Scientist: What is the target?

Colleague: It is a CinA C-terminal domain-containing protein from Lactobacillaceae, possibly just one domain of it. The site combines helices, loops and a strand, with aromatic, aliphatic and charged side chains.

Scientist: Here is the target sequence: MDIPTLAKYLAKWKLTLTSAESLTSGTFQTHLAATPEAHDIYPGGFITYATEAKTKILGVPETVIDKCGVVSEEVAKKMAQQARKLAGTHFALGFTGAGGPTPLNGEPVGTVCIGVADRNTSIAKTYHFKGDPESIMAQSRQAGVDLLVSYLAI

And here is the starting 94-residue minibinder: SNETITTTGEAEIEDRGKKLVLEAELNQKGDKAIINVLIREKDDPEPKVGIPVNLPLERDENGKLVIDVAQEDELKESLAEAIEEFHDKVAKEN

How do they meet?

Colleague: Binder strands face the target's Tyr9, Trp13, Leu15, His90, Phe91 and C-terminal tail, while a binder helix reaches its Arg119. All structures and outcomes here are computed, not measured. Each design is compared with the template, the best design so far.

Scientist: What does T4M+E25W do?

Colleague: It is predicted to weaken binding. Binder Thr4 hydrogen-bonds to the target's Ala153 backbone, while binder Glu25 hydrogen-bonds to target Tyr9 and rests against Trp13. The bulkier replacements may disturb these contacts, but the variant has no reliable pose to show how.

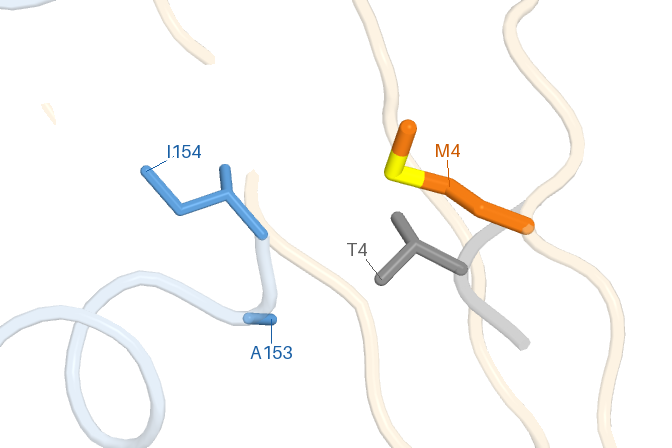
T4M near target Ala153 and Ile154, with the old side chain gray, the new one orange and target residues blue. The close-ups each come from a single predicted structure, whose polar contacts are dashed; some don't hold up in repeat predictions, and the text doesn't count them.

Scientist: And P47F+I51V?

Colleague: That is predicted to be neutral, with some doubt because its placement is uncertain. In the template, the binder's loop residue Pro47 leans on target Lys14, and its Ile51 only grazes target Leu15. Neither swap is kept.

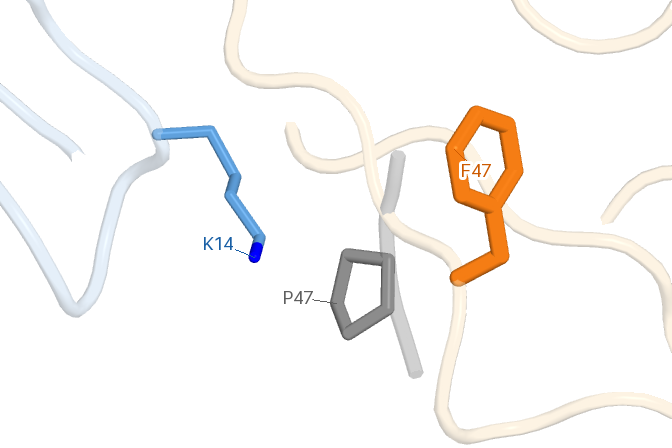
P47F near target Lys14, with the variant laid onto the earlier design's pose.

Scientist: What about K29R?

Colleague: Predicted affinity is about the same. Binder Lys29 skims the target's tail, whereas arginine packs against Ala153 and hydrogen-bonds to the Ile154 backbone. Binder Glu25 also gains a hydrogen bond to target Trp13. The added contacts bring no clear benefit, so lysine stays.

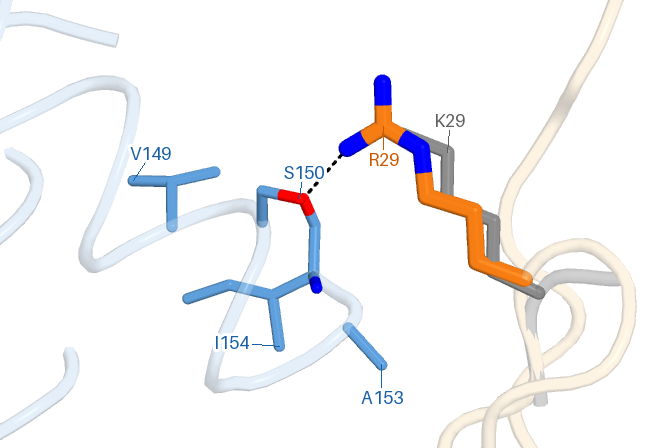
K29R beside target Val149, Ser150, Ala153 and Ile154.

Scientist: How does N27G+L38I fare?

Colleague: It is a predicted loss, with no dependable pose. Glycine removes the binder side chain that hydrogen-bonds to target Tyr9 and touches Ala153 and Ile154. Isoleucine changes the branching of binder Leu38, which lies against target Trp13 and Lys14. Either could be responsible.

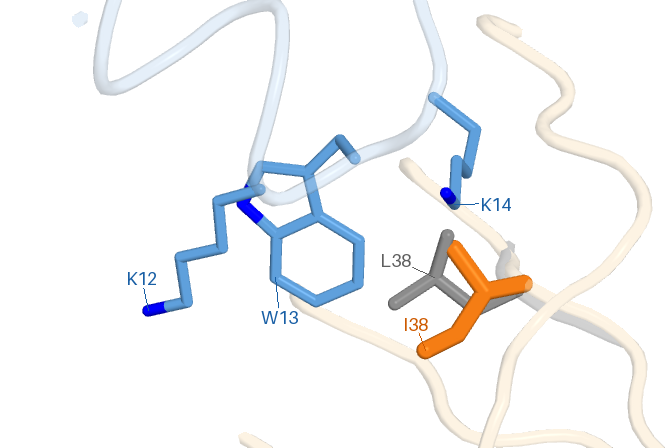
L38I beside target Lys12, Trp13 and Lys14.

Scientist: What happens with N36S?

Colleague: This swap is predicted to be deleterious. Asn36, on the binder's third strand, hydrogen-bonds to target Tyr9 and packs against Trp13. Serine may be too short to reach them, though the new arrangement is unresolved.

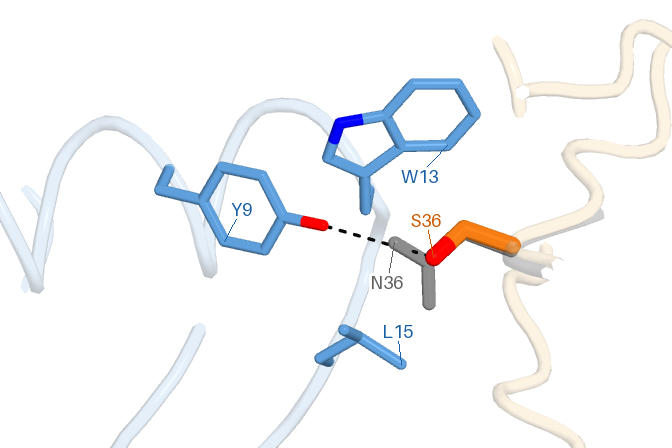
N36S near target Tyr9, Trp13 and Leu15.

Scientist: And I34W+N54S?

Colleague: The pair is predicted to strengthen binding and becomes the template. Ile34, on the same binder strand, touches target Leu152; tryptophan also reaches Phe91 and Tyr151. Binder position 54 goes from marginal contacts to nothing steady. The broad ring covering hydrophobic surface is the likelier cause, although the swaps are not separated.

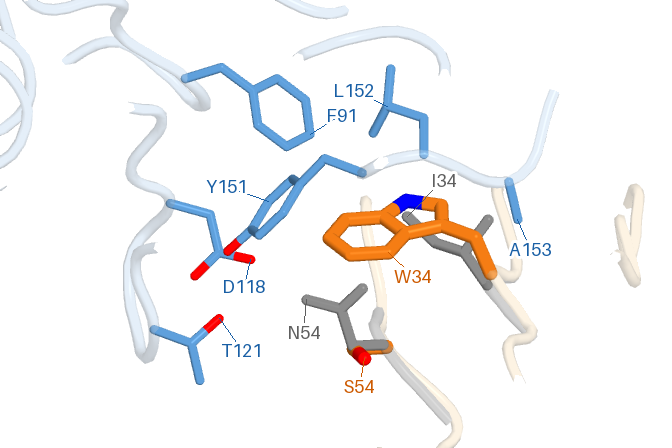
I34W+N54S with target Phe91, Asp118, Thr121, Tyr151, Leu152 and Ala153.

Scientist: What comes of E23Q+P47E?

Colleague: A large predicted loss, without a trustworthy pose. In this template, binder Glu23 and Pro47 only brush target Trp13 and Lys14, respectively, so contacts do not explain it. Losing proline's rigidity might unsettle the binder's loop.

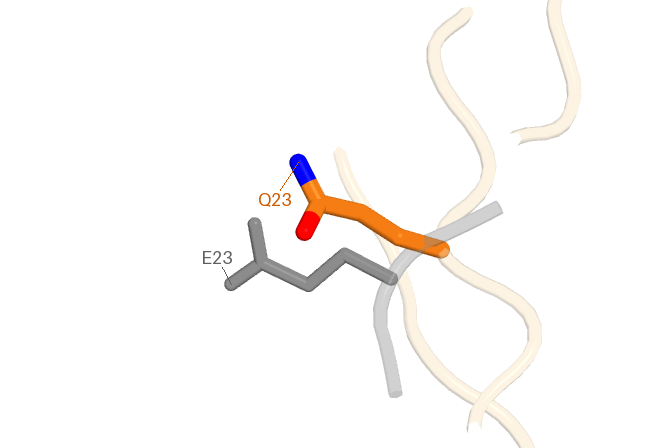
E23Q, with no target residue close enough to be drawn.

Scientist: What about N36F?

Colleague: Predicted affinity is much higher, and this becomes the template. The binder gives up asparagine's hydrogen bond to target Tyr9, but the phenyl ring nestles among Tyr9, Trp13, Leu15, Leu152 and Ile154. Filling this hydrophobic pocket apparently outweighs the polar bond, which also fits the result with little serine. As a lone swap, it earns the credit.

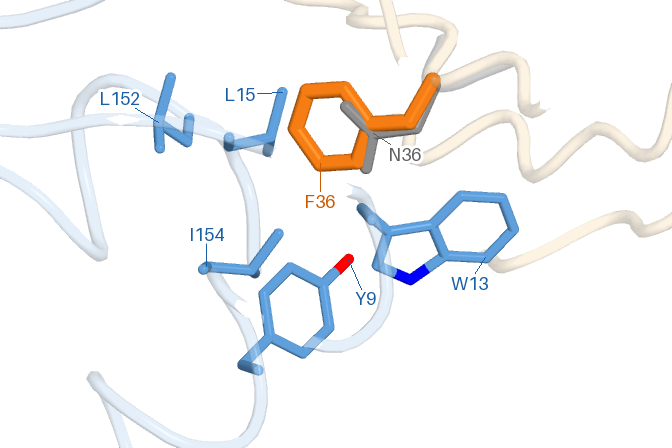
N36F among target Tyr9, Trp13, Leu15, Leu152 and Ile154.

Scientist: How does F36Y+L38W compare?

Colleague: It is predicted to weaken binding sharply. Tyrosine adds a hydroxyl to the binder ring in that pocket, and tryptophan adds bulk where binder Leu38 meets target Trp13 and Lys14. Crowding or a buried polar group could be at fault, but no credible pose emerges.

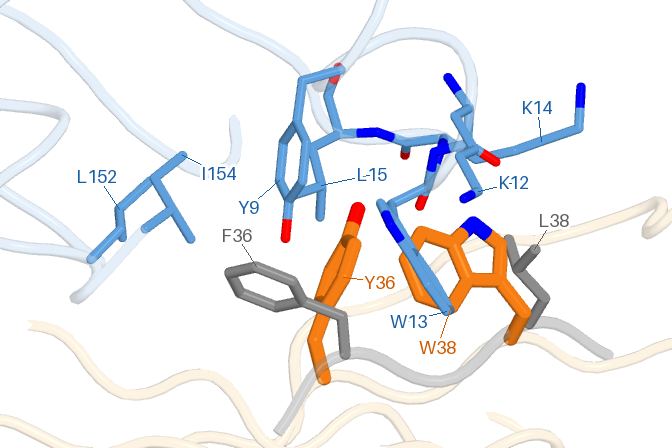
F36Y+L38W laid onto the earlier design's pose, with target Tyr9, Lys12, Trp13, Lys14, Leu15, Leu152 and Ile154.

Scientist: And E25M+F36P+K48R?

Colleague: This design is predicted to be strongly deleterious and cannot be placed reliably. Proline removes the binder's pocket-filling ring and suits strands poorly, making it the main suspect. However, methionine also gives up binder Glu25's hydrogen bond to target Tyr9. Binder Lys48 has no lasting contact to lose.

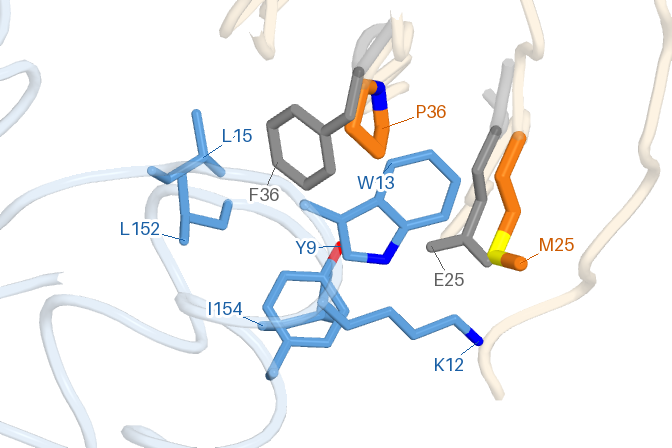
F36P and E25M with target Tyr9, Lys12, Trp13, Leu15, Leu152 and Ile154.

Scientist: What does L38W+E81L do?

Colleague: Predicted affinity is far lower, and the pose is uncertain. Leucine cannot make the salt bridge from Glu81, on the binder's helix, to target Arg119. Tryptophan again replaces binder Leu38 beside target Trp13 and Lys14. Both designs carrying it suffer, which suggests limited room without isolating it.

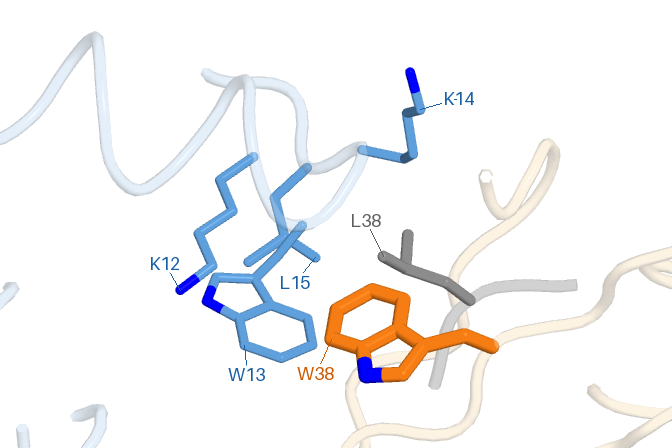
L38W beside target Lys12, Trp13, Lys14 and Leu15.

Scientist: How does K29R behave on the present template?

Colleague: It is again predicted to be neutral. Binder Lys29 already packs against target Ala153; arginine keeps that contact and adds a hydrogen bond to the Ile154 backbone. Perhaps that bond does little better than water would. The template is unchanged.

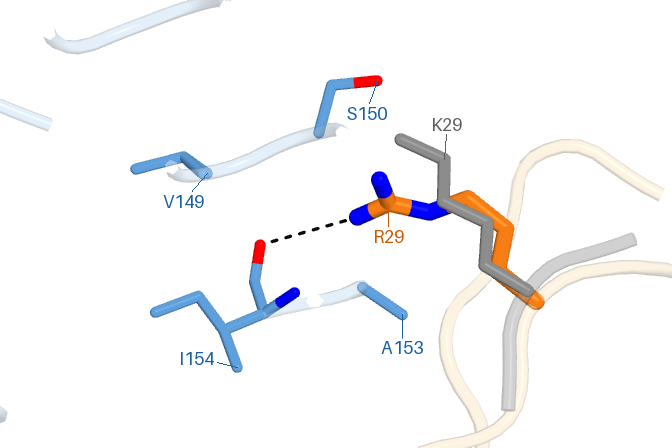
K29R near target Val149, Ser150, Ala153 and Ile154.

Scientist: And E23K+E25D+S78V?

Colleague: Predicted binding is essentially unchanged, and the swaps are dropped. Binder positions 23 and 78 stay at the fringes of target Trp13 and Arg119, respectively. The shorter binder Asp25 still touches Trp13 but loses the hydrogen bond to target Tyr9, hinting that this bond is dispensable.

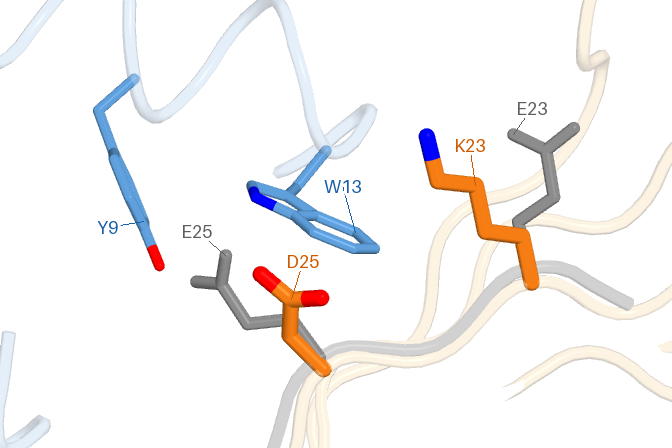
E25D and E23K near target Tyr9 and Trp13.

Scientist: What about E25A+I51F+E74Q?

Colleague: That is a predicted gain, and it becomes the template. Binder Ala25 stays against target Trp13 without bonding to Tyr9. Binder Phe51 lightly touches target Trp13 and His90 as well as Leu15, and binder Gln74 preserves the hydrogen bond to target Asn120. Removing a charge beside aromatic rings may help, but the credit cannot be divided.

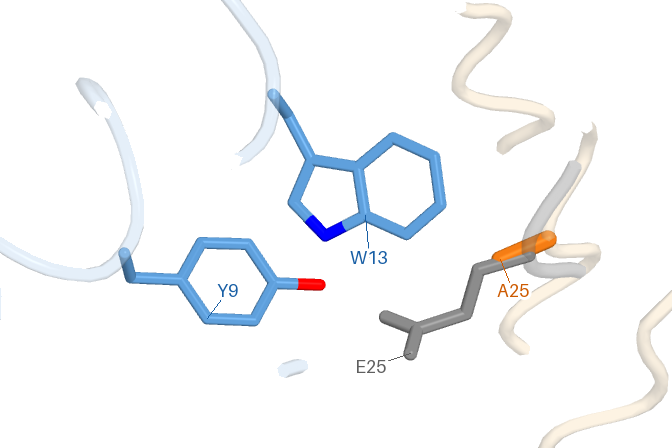
E25A near target Tyr9 and Trp13.

Scientist: How does F36L+V49D fare?

Colleague: It is predicted to weaken binding greatly. Binder Leu36 retains target Tyr9, Trp13 and Leu15 but misses Leu152 and Ile154, though binder Asn27 picks up the latter. Binder position 49 still just grazes target Lys14, and binder Glu77 loses its salt bridge to target Arg119. An underfilled pocket is plausible, but aspartate, a poor strand former, may contribute.

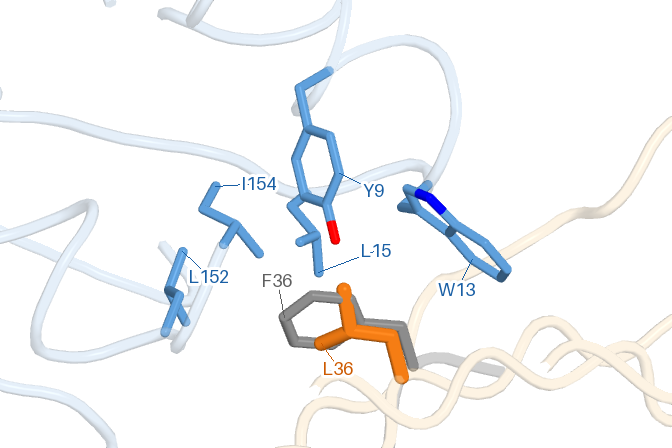
F36L among target Tyr9, Trp13, Leu15, Leu152 and Ile154.

Scientist: And V37A+E46D+E77D?

Colleague: The trio is predicted to be neutral and is not adopted. Binder position 37 remains marginal to target Trp13, and position 46 has no steady contact either way. The shorter binder Asp77 loses the salt bridge to target Arg119, suggesting that this bridge matters little.

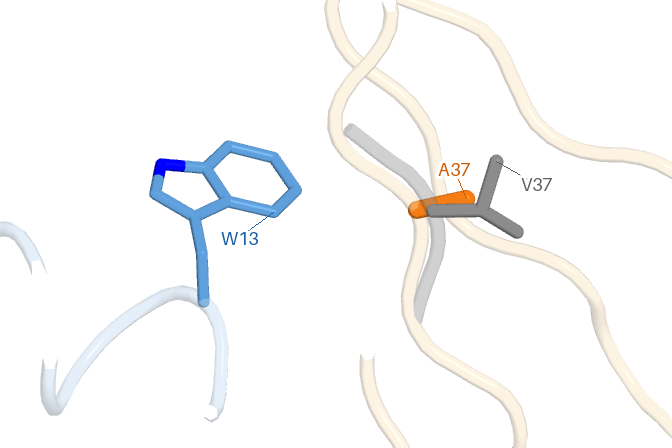
V37A near target Trp13.

Scientist: What comes of A25T+P52L+Q74S?

Colleague: A large predicted loss. Binder Thr25 and Ser74 keep their contacts with target Trp13 and Asn120, respectively. Leucine replacing binder Pro52 holds target Leu15 and Phe91 but trades His90 for Leu152. Binder Trp34 loses target Phe91 and Asp118, and binder Thr4 loses its hydrogen bond, while binder Glu46 and Pro47 gain bonds to target Lys14. Leucine may be shifting the interface, though it is not isolated.

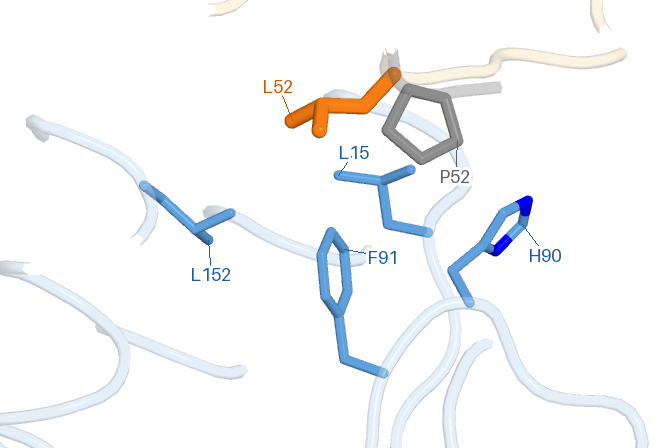
P52L beside target Leu15, His90, Phe91 and Leu152.

Scientist: What about T4W+K29L?

Colleague: Predicted affinity is lower. Binder Trp4 keeps the hydrogen bond to the target's Ala153 backbone and adds packing there, while binder Leu29 touches Ala153 as lysine does. The contacts do not account for the loss, and the template stands.

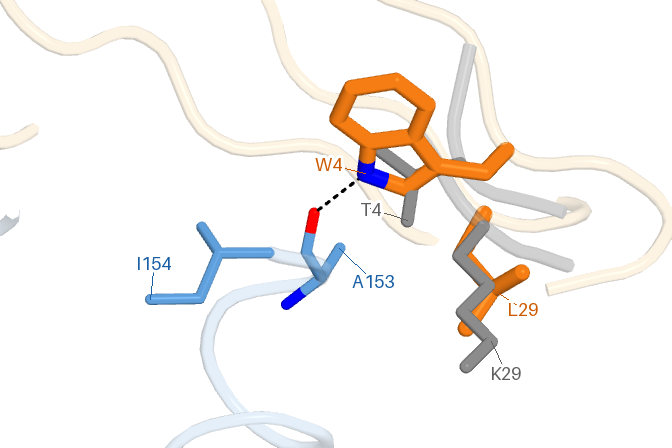
T4W+K29L near target Ala153 and Ile154.

Scientist: Which design is best overall?

Colleague: The one carrying E25A+I34W+N36F+I51F+N54S+E74Q. Its predicted affinity is far higher than the starting design's, and its modelled interface is confident.

Its sequence is: SNETITTTGEAEIEDRGKKLVLEAALNQKGDKAWIFVLIREKDDPEPKVGFPVSLPLERDENGKLVIDVAQEDQLKESLAEAIEEFHDKVAKEN

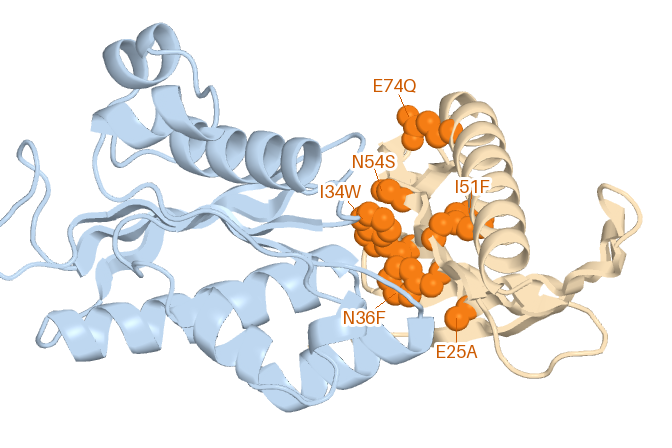
The whole final complex, with the target pale blue, the binder pale orange and side chains that differ from the start as orange spheres.

Scientist: So what does this target want from a binder?

Colleague: The predictions favor a hydrophobic center presented on strands. The clearest preference is phenylalanine at binder position 36, filling the pocket of target Tyr9, Trp13, Leu15, Leu152 and Ile154. Alongside it, they favor tryptophan at 34 against target Phe91, Tyr151 and Leu152, leucine at 38 against Trp13 and Lys14, and proline at 52 against Leu15, His90 and Phe91. A small side chain suffices at 25. The evidence for those supporting positions comes from combined swaps.

The best design also keeps a polar rim. Binder Thr4, Asn27, Lys32 and Gln74 hydrogen-bond to target Ala153, Tyr9, Ser150 and Asn120, respectively. Binder Gly50 makes a backbone hydrogen bond to target His90, and binder Glu77 and Glu81 pair with target Arg119.

The predictions argue against a small polar residue at binder position 36 and, less directly, against any other replacement tried for its phenylalanine, extra bulk at 38, or leucine at 52. They give little reason to chase extra contacts at the target's tail through positions 4 and 29.